# Designing a minibinder against the RelE toxin

The target was RelE, the toxin of the RelE/RelB toxin-antitoxin system of Pseudidiomarina woesei.

Target sequence: MTFVETSLFTRQMNECSTDDELRMLQIELIANPEKGAVIPGAGGLRKVRMGIGNSGKSGGARVINYFAQPEYIYLLFVYLKSKKINLSAKEKSILTTLVAQLKGDMK

Starting binder sequence: MTEEARRSVRVRLRSGEVLDFDVRLRRRRGIWSFEARAPNGTRALGFALPADDANEALEAAAEMIGQYVRVATGDREPQVFYRLAR

Predicted complex (target, then binder):
Amino acid sequence: MTFVETSLFTRQMNECSTDDELRMLQIELIANPEKGAVIPGAGGLRKVRMGIGNSGKSGGARVINYFAQPEYIYLLFVYLKSKKINLSAKEKSILTTLVAQLKGDMK
Amino acid sequence: MTEEARRSVRVRLRSGEVLDFDVRLRRRRGIWSFEARAPNGTRALGFALPADDANEALEAAAEMIGQYVRVATGDREPQVFYRLAR
Repeated sequence: MTFVETSLFTRQMNECSTDDELRMLQIELIANPEKGAVIPGAGGLRKVRMGIGNSGKSGGARVINYFAQPEYIYLLFVYLKSKKINLSAKEKSILTTLVAQLKGDMK
Repeated sequence: MTEEARRSVRVRLRSGEVLDFDVRLRRRRGIWSFEARAPNGTRALGFALPADDANEALEAAAEMIGQYVRVATGDREPQVFYRLAR
């Protein structure tokens, strides 16, 4: 399993999470690459919970990813639930454009 | 239009170990990506968003390579070296 990040994800992870928390997310996604909820109308993007410190059940971070079968997981965006409820229309558009490019490249 | 560039990123660990990455940068439909490979088989992939040219894409790639090495090795502060093209 190969993880591919955007620089947006990298910077957001450095701000809100630890290297160990990222490693734990990677382990979970290796075990279950289709983990999380599919985001409607987003070309296959998923939203996955990532624990941060002592987050409660409504806390923590949300990771936006795309599983490109059989062996690629794209880590596109991450945000703290306390700061953001859902992706903005602009953010969703940027990420779906990238995913469409990835799908075209994989044919 | 596809644009490509090759660059180098060196990462020095606190142990003294050095990883020299050969970095292939590629722009497709306005989006920069990179593939970085070290002689020991270590590989990192990513997208530089935003990036207007190969220098900006390399800056983002170097940052992401540093994170990759931190997570893979546990070294919290590897030194990352690279050179921008003129």

All structures and binding changes described here were computational predictions, not experimental observations.

## The binder's helix and flanking loops

Trial 1 made Arg70His in the binder's helix, and the modelled interface deteriorated. Arg70 had formed a salt bridge with target Asp19 and a hydrogen bond to target Asn14. The variant could not be placed reliably, but a shorter, mostly neutral histidine would probably struggle to keep both interactions.

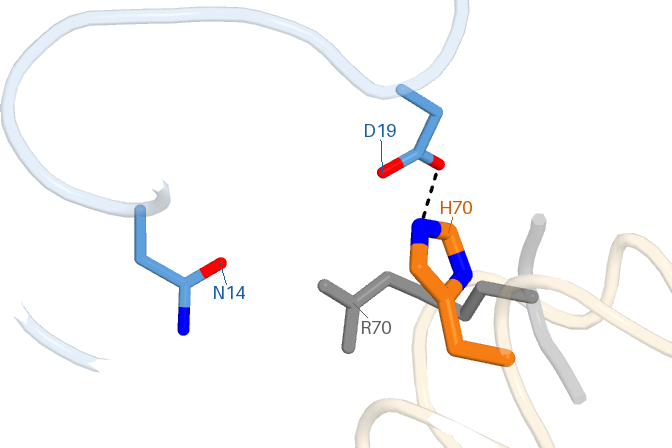
Arg70His is shown with the old side chain in gray, the new one in orange and target Asn14 and Asp19 in blue. Only one of the repeated predictions is pictured each time, with dashes for its possible hydrogen bonds; the discussion ignores those that don't recur across predictions.

Trial 2 combined Arg28Tyr in strand 2 with Gln67Lys in the helix, and the modelled interface deteriorated, leaving the binding mode uncertain. Tyrosine lacks the charge behind Arg28's salt bridge to target Asp105, while lysine replaced an amide side chain that had hydrogen-bonded to target Glu5 and touched Thr10. Either substitution could have been responsible.

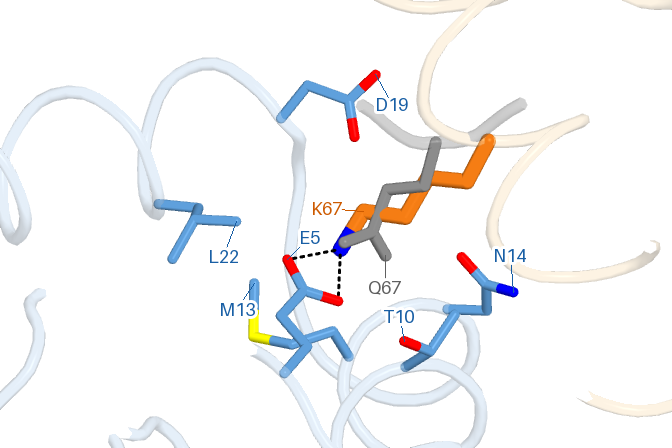
Gln67Lys is shown with target Glu5, Thr10, Asn14 and their neighbors.

With the loop substitutions Arg29Lys and Leu49Val in trial 3, the modelled interface deteriorated sharply. Arg29 had rested against target Gln101 and paired with Asp105, while Leu49 had contacted target Thr6 and Leu8. Both replacements kept the chemical class but shortened the reach, which may have mattered, although no dependable complex emerged to confirm it.

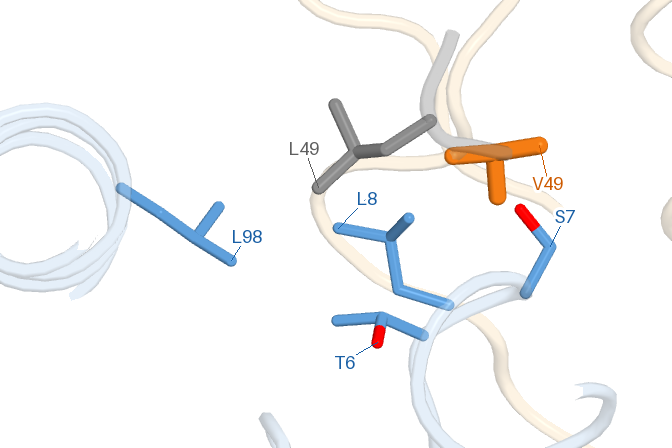
Leu49Val is overlaid on the parent's pose beside target Thr6, Ser7, Leu8 and Leu98.

Trial 4 paired Arg28Lys with the loop substitution Gly74Arg, and the modelled interface improved. Lys28 kept the salt bridge to target Asp105 and also lay against that residue. Gly74 had lacked a steady partner, whereas Arg74 sat near target Arg23, a like-charge pairing that would not itself explain a gain. Binder Val71, however, gained contacts with target Leu22 and Arg23, so closer packing there may have helped. This variant became the parent sequence.

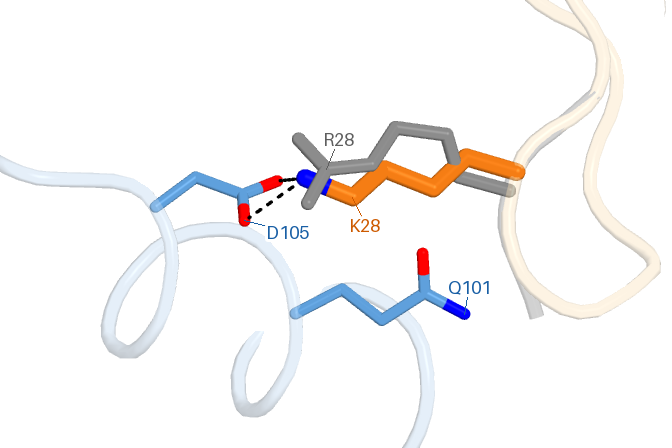
Arg28Lys is shown with target Gln101 and Asp105.

The reversion Lys28Arg, together with Tyr68His in the helix, left the modelled interface essentially unchanged in trial 5. Arg28 still paired with target Asp105, and neither residue at binder position 68 had a steady target contact. Binder Val71 gained a backbone hydrogen bond to target Arg23, while binder Arg29 lost its packing against target Gln101. This hinted, without isolating it, that Gly74Arg had mattered more in trial 4. The parent sequence was kept.

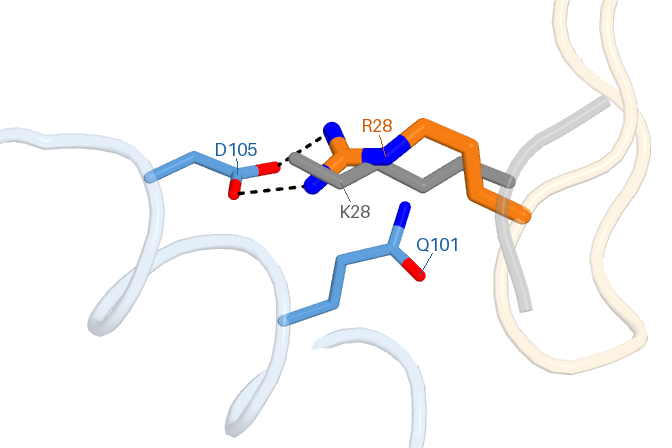
Lys28Arg is shown with target Gln101 and Asp105.

## The pairing strand and its surroundings

Trial 6 introduced Arg43Lys and Phe47Trp in strand 4 and Val71Ile in the helix. The modelled interface deteriorated greatly, with no trustworthy placement of the binder. Phe47 had nestled among target Val4, Thr6, Tyr74, Leu98 and Leu102, its backbone pairing with Glu5 and Ser7. Tryptophan may have overfilled that pocket, but isoleucine could also have crowded target Asp19, Leu22 and Arg23. Arg43 had only grazed target Tyr72.

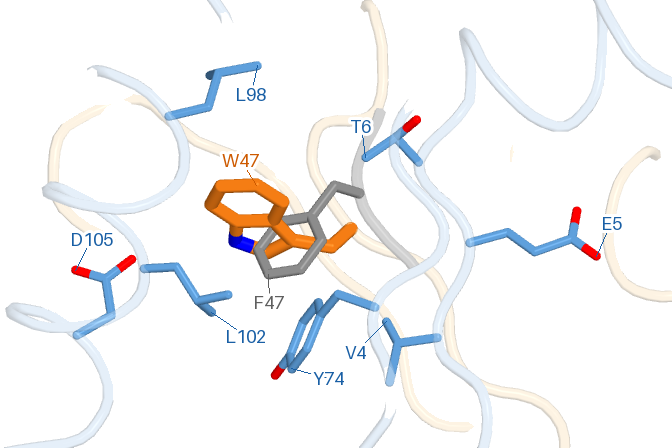
Phe47Trp is shown among target residues including Val4, Thr6, Tyr74, Leu98 and Leu102.

Phe47Val, Met64Gln and Val71Ser came together in trial 7, and the modelled interface again deteriorated severely. Valine offered less bulk for the pocket, while the helix substitutions made two nonpolar side chains polar, including Met64, which had lain along target Thr6, Ser7 and Thr10. Lost hydrophobic packing was a plausible cause, though the complex was too uncertain to inspect.

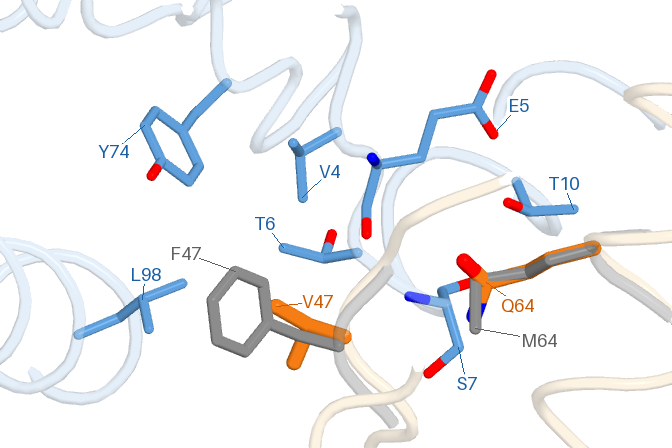
Phe47Val and Met64Gln are overlaid on the parent's pose near target Val4, Thr6, Thr10, Tyr74 and Leu98.

Trial 8 made Pro50Met in the loop after strand 4, and the modelled interface improved. Proline had only brushed target Ser7 and Arg11, whereas methionine reached Lys90 and Ile94 on a target helix. Binder Leu49 also traded target Leu8 for Ile94 and Leu95. A long, flexible, nonpolar side chain apparently helped the loop engage this helix, and Met50 joined the parent sequence.

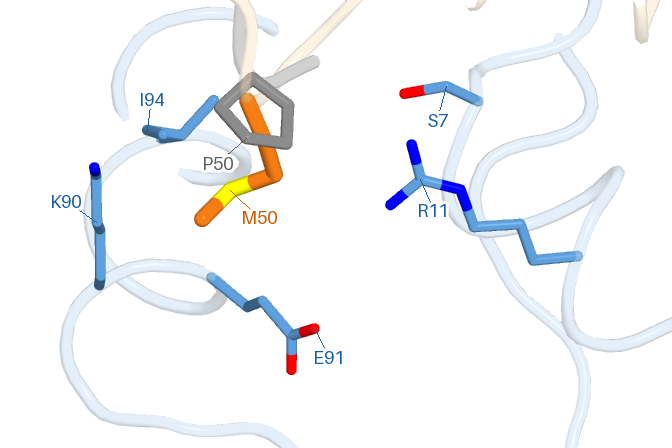
Pro50Met is shown with target Ser7, Arg11, Lys90, Glu91 and Ile94.

After Ile31Phe in strand 3, the modelled interface deteriorated in trial 9. The ring kept isoleucine's contacts with target Ile94, Thr97 and Leu98 and added Gln101, but binder Leu49 lost target Leu95. The extra bulk may have disturbed neighboring packing, so a new local contact was no guarantee of a better fit.

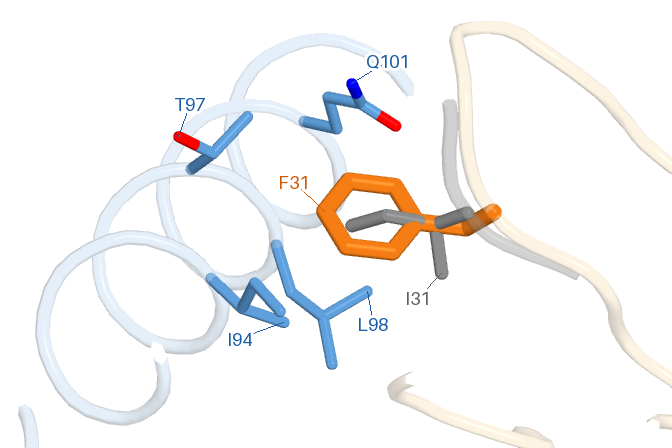
Ile31Phe is shown with target Ile94, Thr97, Leu98 and Gln101.

## The rim and center of the interface

In trial 10, the loop substitution Arg74Gln left the modelled interface about the same. Glutamine still lay against target Arg23, without the like-charge pairing. Packing therefore seemed more relevant than charge at this position, and the parent sequence retained Arg74.

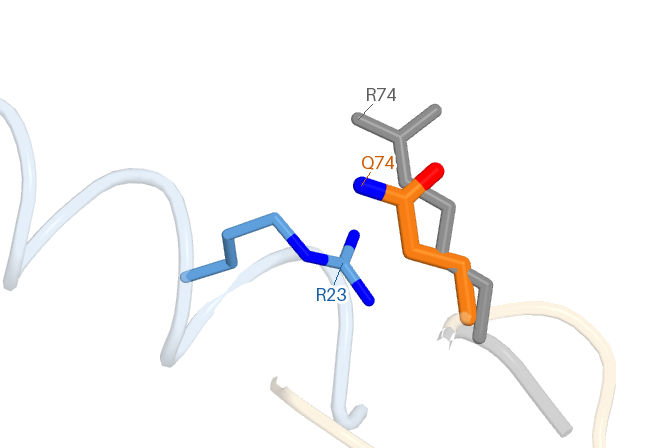
Arg74Gln is shown beside target Arg23.

Trial 11 combined Lys28His with Gly46Thr in strand 4, and the modelled interface deteriorated markedly. In this parent, Lys28 had only skimmed target Gln101, and Gly46 had lightly touched target Val4 and Glu5. Such sparse contacts did not explain the loss, and the variant had no reliable placement. One possibility was that branched threonine did not fit where glycine had sat.

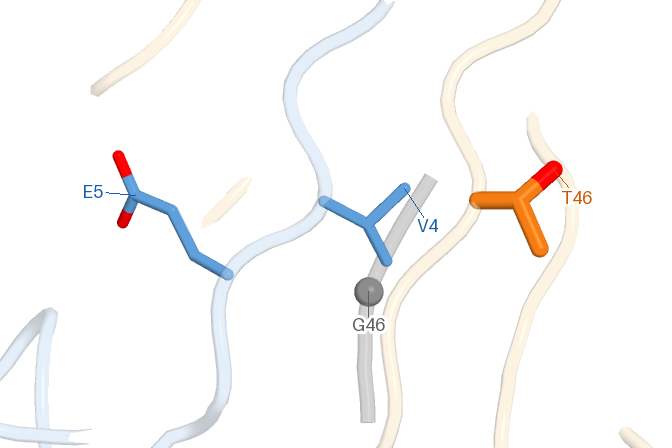
Gly46Thr is overlaid on the parent's pose beside target Val4 and Glu5.

With Phe47Pro alone in trial 12, the modelled interface deteriorated drastically and no convincing complex formed. Phe47 had both filled the hydrophobic pocket and hydrogen-bonded to the backbone of target Glu5 and Ser7. Proline has neither an aromatic ring nor a backbone NH, so it probably undermined packing and strand pairing together.

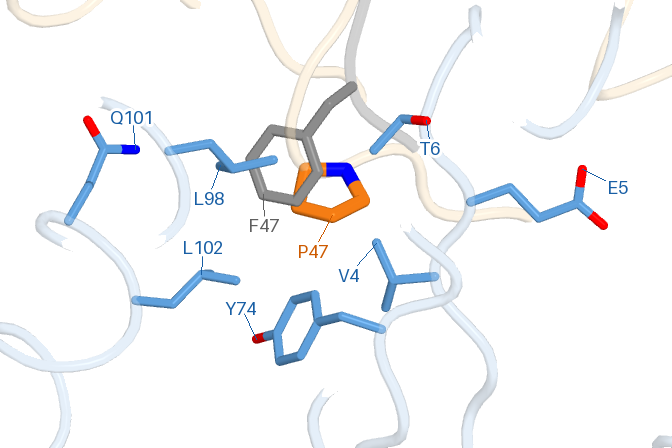
Phe47Pro is overlaid on the parent's pose near target Val4, Glu5, Tyr74, Leu98 and Leu102.

Trial 13 brought Met64Arg and Tyr68His into the helix and Gln79Arg into strand 5, and the modelled interface improved. Met64 had rested on target Glu5, Thr6, Ser7 and Thr10. Arg64 stayed against Glu5, formed a salt bridge with it and hydrogen-bonded to the backbone of target Phe3. Binder Leu45 gained contact with target Thr2 and backbone pairing with Glu5, although binder Phe47 and Gln67 lost packing against target Thr6 and Thr10, respectively. Positions 68 and 79 had no steady target contacts before or after, making Arg64 the likeliest contributor, though it was not tested alone. All three substitutions entered the parent sequence.

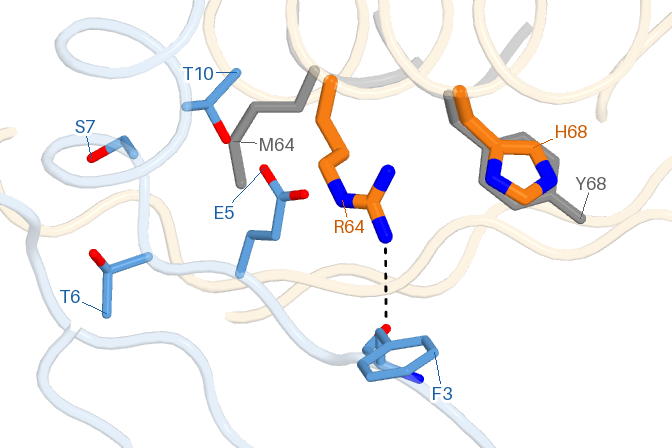
Met64Arg and Tyr68His are shown with target Phe3, Glu5, Thr6, Ser7 and Thr10.

## Side chains along the target's first strand

Leu45Ile in strand 4 made no appreciable difference to the modelled interface in trial 14. Isoleucine lost target Thr2 but preserved the contact with Val4 and the backbone pairing with Glu5, suggesting that these mattered more. Leu45 stayed in the parent sequence.

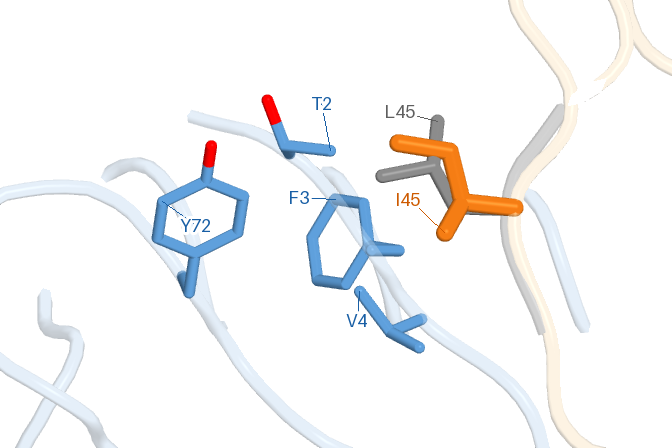
Leu45Ile is shown with target Thr2, Phe3, Val4 and Tyr72.

Trial 15 tested Leu49Phe, and the modelled interface deteriorated steeply. Leucine had fitted against target Thr6, Ile94 and Leu95, with a backbone hydrogen bond to Ser7. The variant's position was unresolved, but a rigid ring may have been too large for this space between the target's strand and helix.

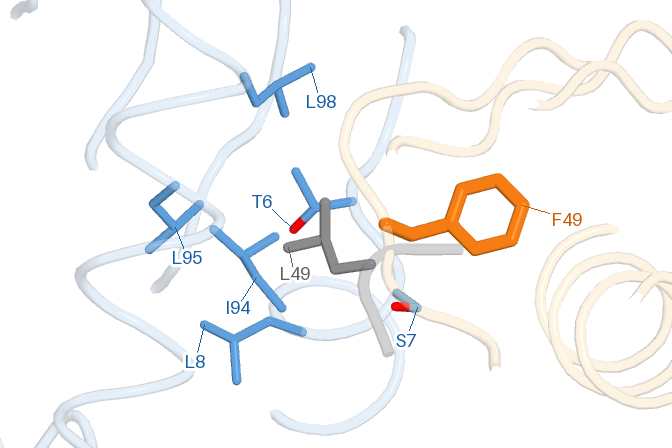
Leu49Phe is overlaid on the parent's pose near target Thr6, Ser7, Ile94 and Leu95.

When trial 16 introduced Leu45Ala, the modelled interface deteriorated heavily, leaving no credible binding mode. Alanine can still make backbone hydrogen bonds but offers little to cover target Thr2 and Val4. Given that isoleucine was tolerated, the strand pairing probably needed support from a sizeable hydrophobic side chain.

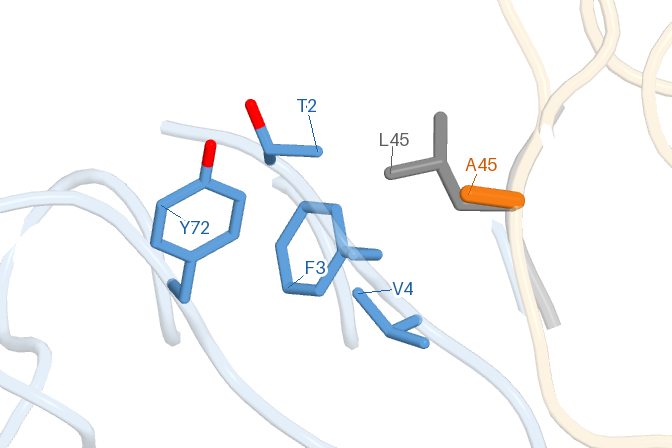
Leu45Ala is overlaid on the parent's pose beside target Thr2, Phe3, Val4 and Tyr72.

Trial 17 joined Phe47Thr with Arg70His, and the modelled interface deteriorated greatly, again without a dependable complex. Small, polar threonine was unlikely to replace the ring against target Val4, Tyr74, Leu98 and Leu102. Histidine probably also gave up the bonds to target Asn14 and Asp19 and had been unfavorable alone, so both substitutions may have contributed.

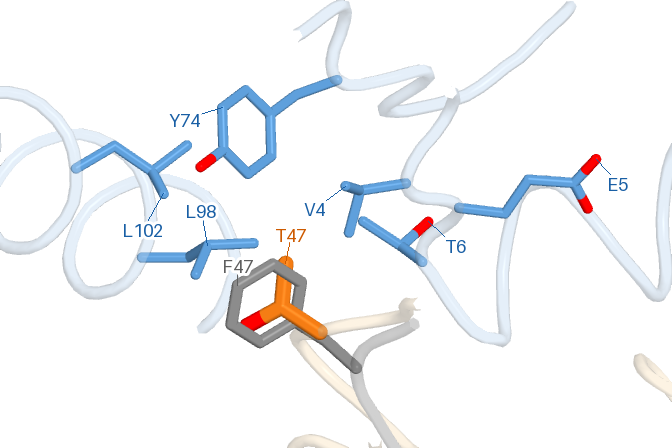
Phe47Thr is overlaid on the parent's pose near target Val4, Tyr74, Leu98 and Leu102.

## The whole interface

The best design came from trial 13 and carried Arg28Lys, Pro50Met, Met64Arg, Tyr68His, Gly74Arg and Gln79Arg. Its modelled interface was greatly improved over the start and was predicted with confidence.

Final binder sequence: MTEEARRSVRVRLRSGEVLDFDVRLRRKRGIWSFEARAPNGTRALGFALMADDANEALEAAAERIGQHVRVATRDREPRVFYRLAR

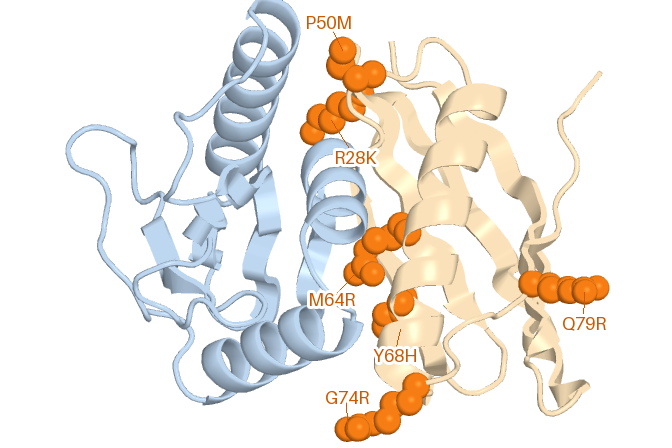
The final complex is shown with the target in pale blue, the binder in pale orange and the substituted side chains as orange spheres.

The predictions favored a binder strand paired with the backbone of target Glu5 and Ser7, supported by well-sized hydrophobic side chains: leucine or isoleucine at binder position 45, phenylalanine at 47 and leucine at 49. Binder Ile31 and Met50 extended that packing onto the target helix spanning Lys90 to Leu98.

Around this core, the favored design placed positive residues opposite target acids: Arg64 with Glu5, Arg70 with Asp19, and lysine at 28 with Asp105, where arginine also seemed acceptable. Binder Val71 covered target Leu22 and Arg23, and either arginine or glutamine served at binder position 74.

The predictions argued against alanine at binder position 45, proline at 47, phenylalanine at 31 or 49, and histidine at 70. Other replacements of Phe47, threonine at 46 and valine at 49 also looked best avoided, though they were tested only alongside other substitutions.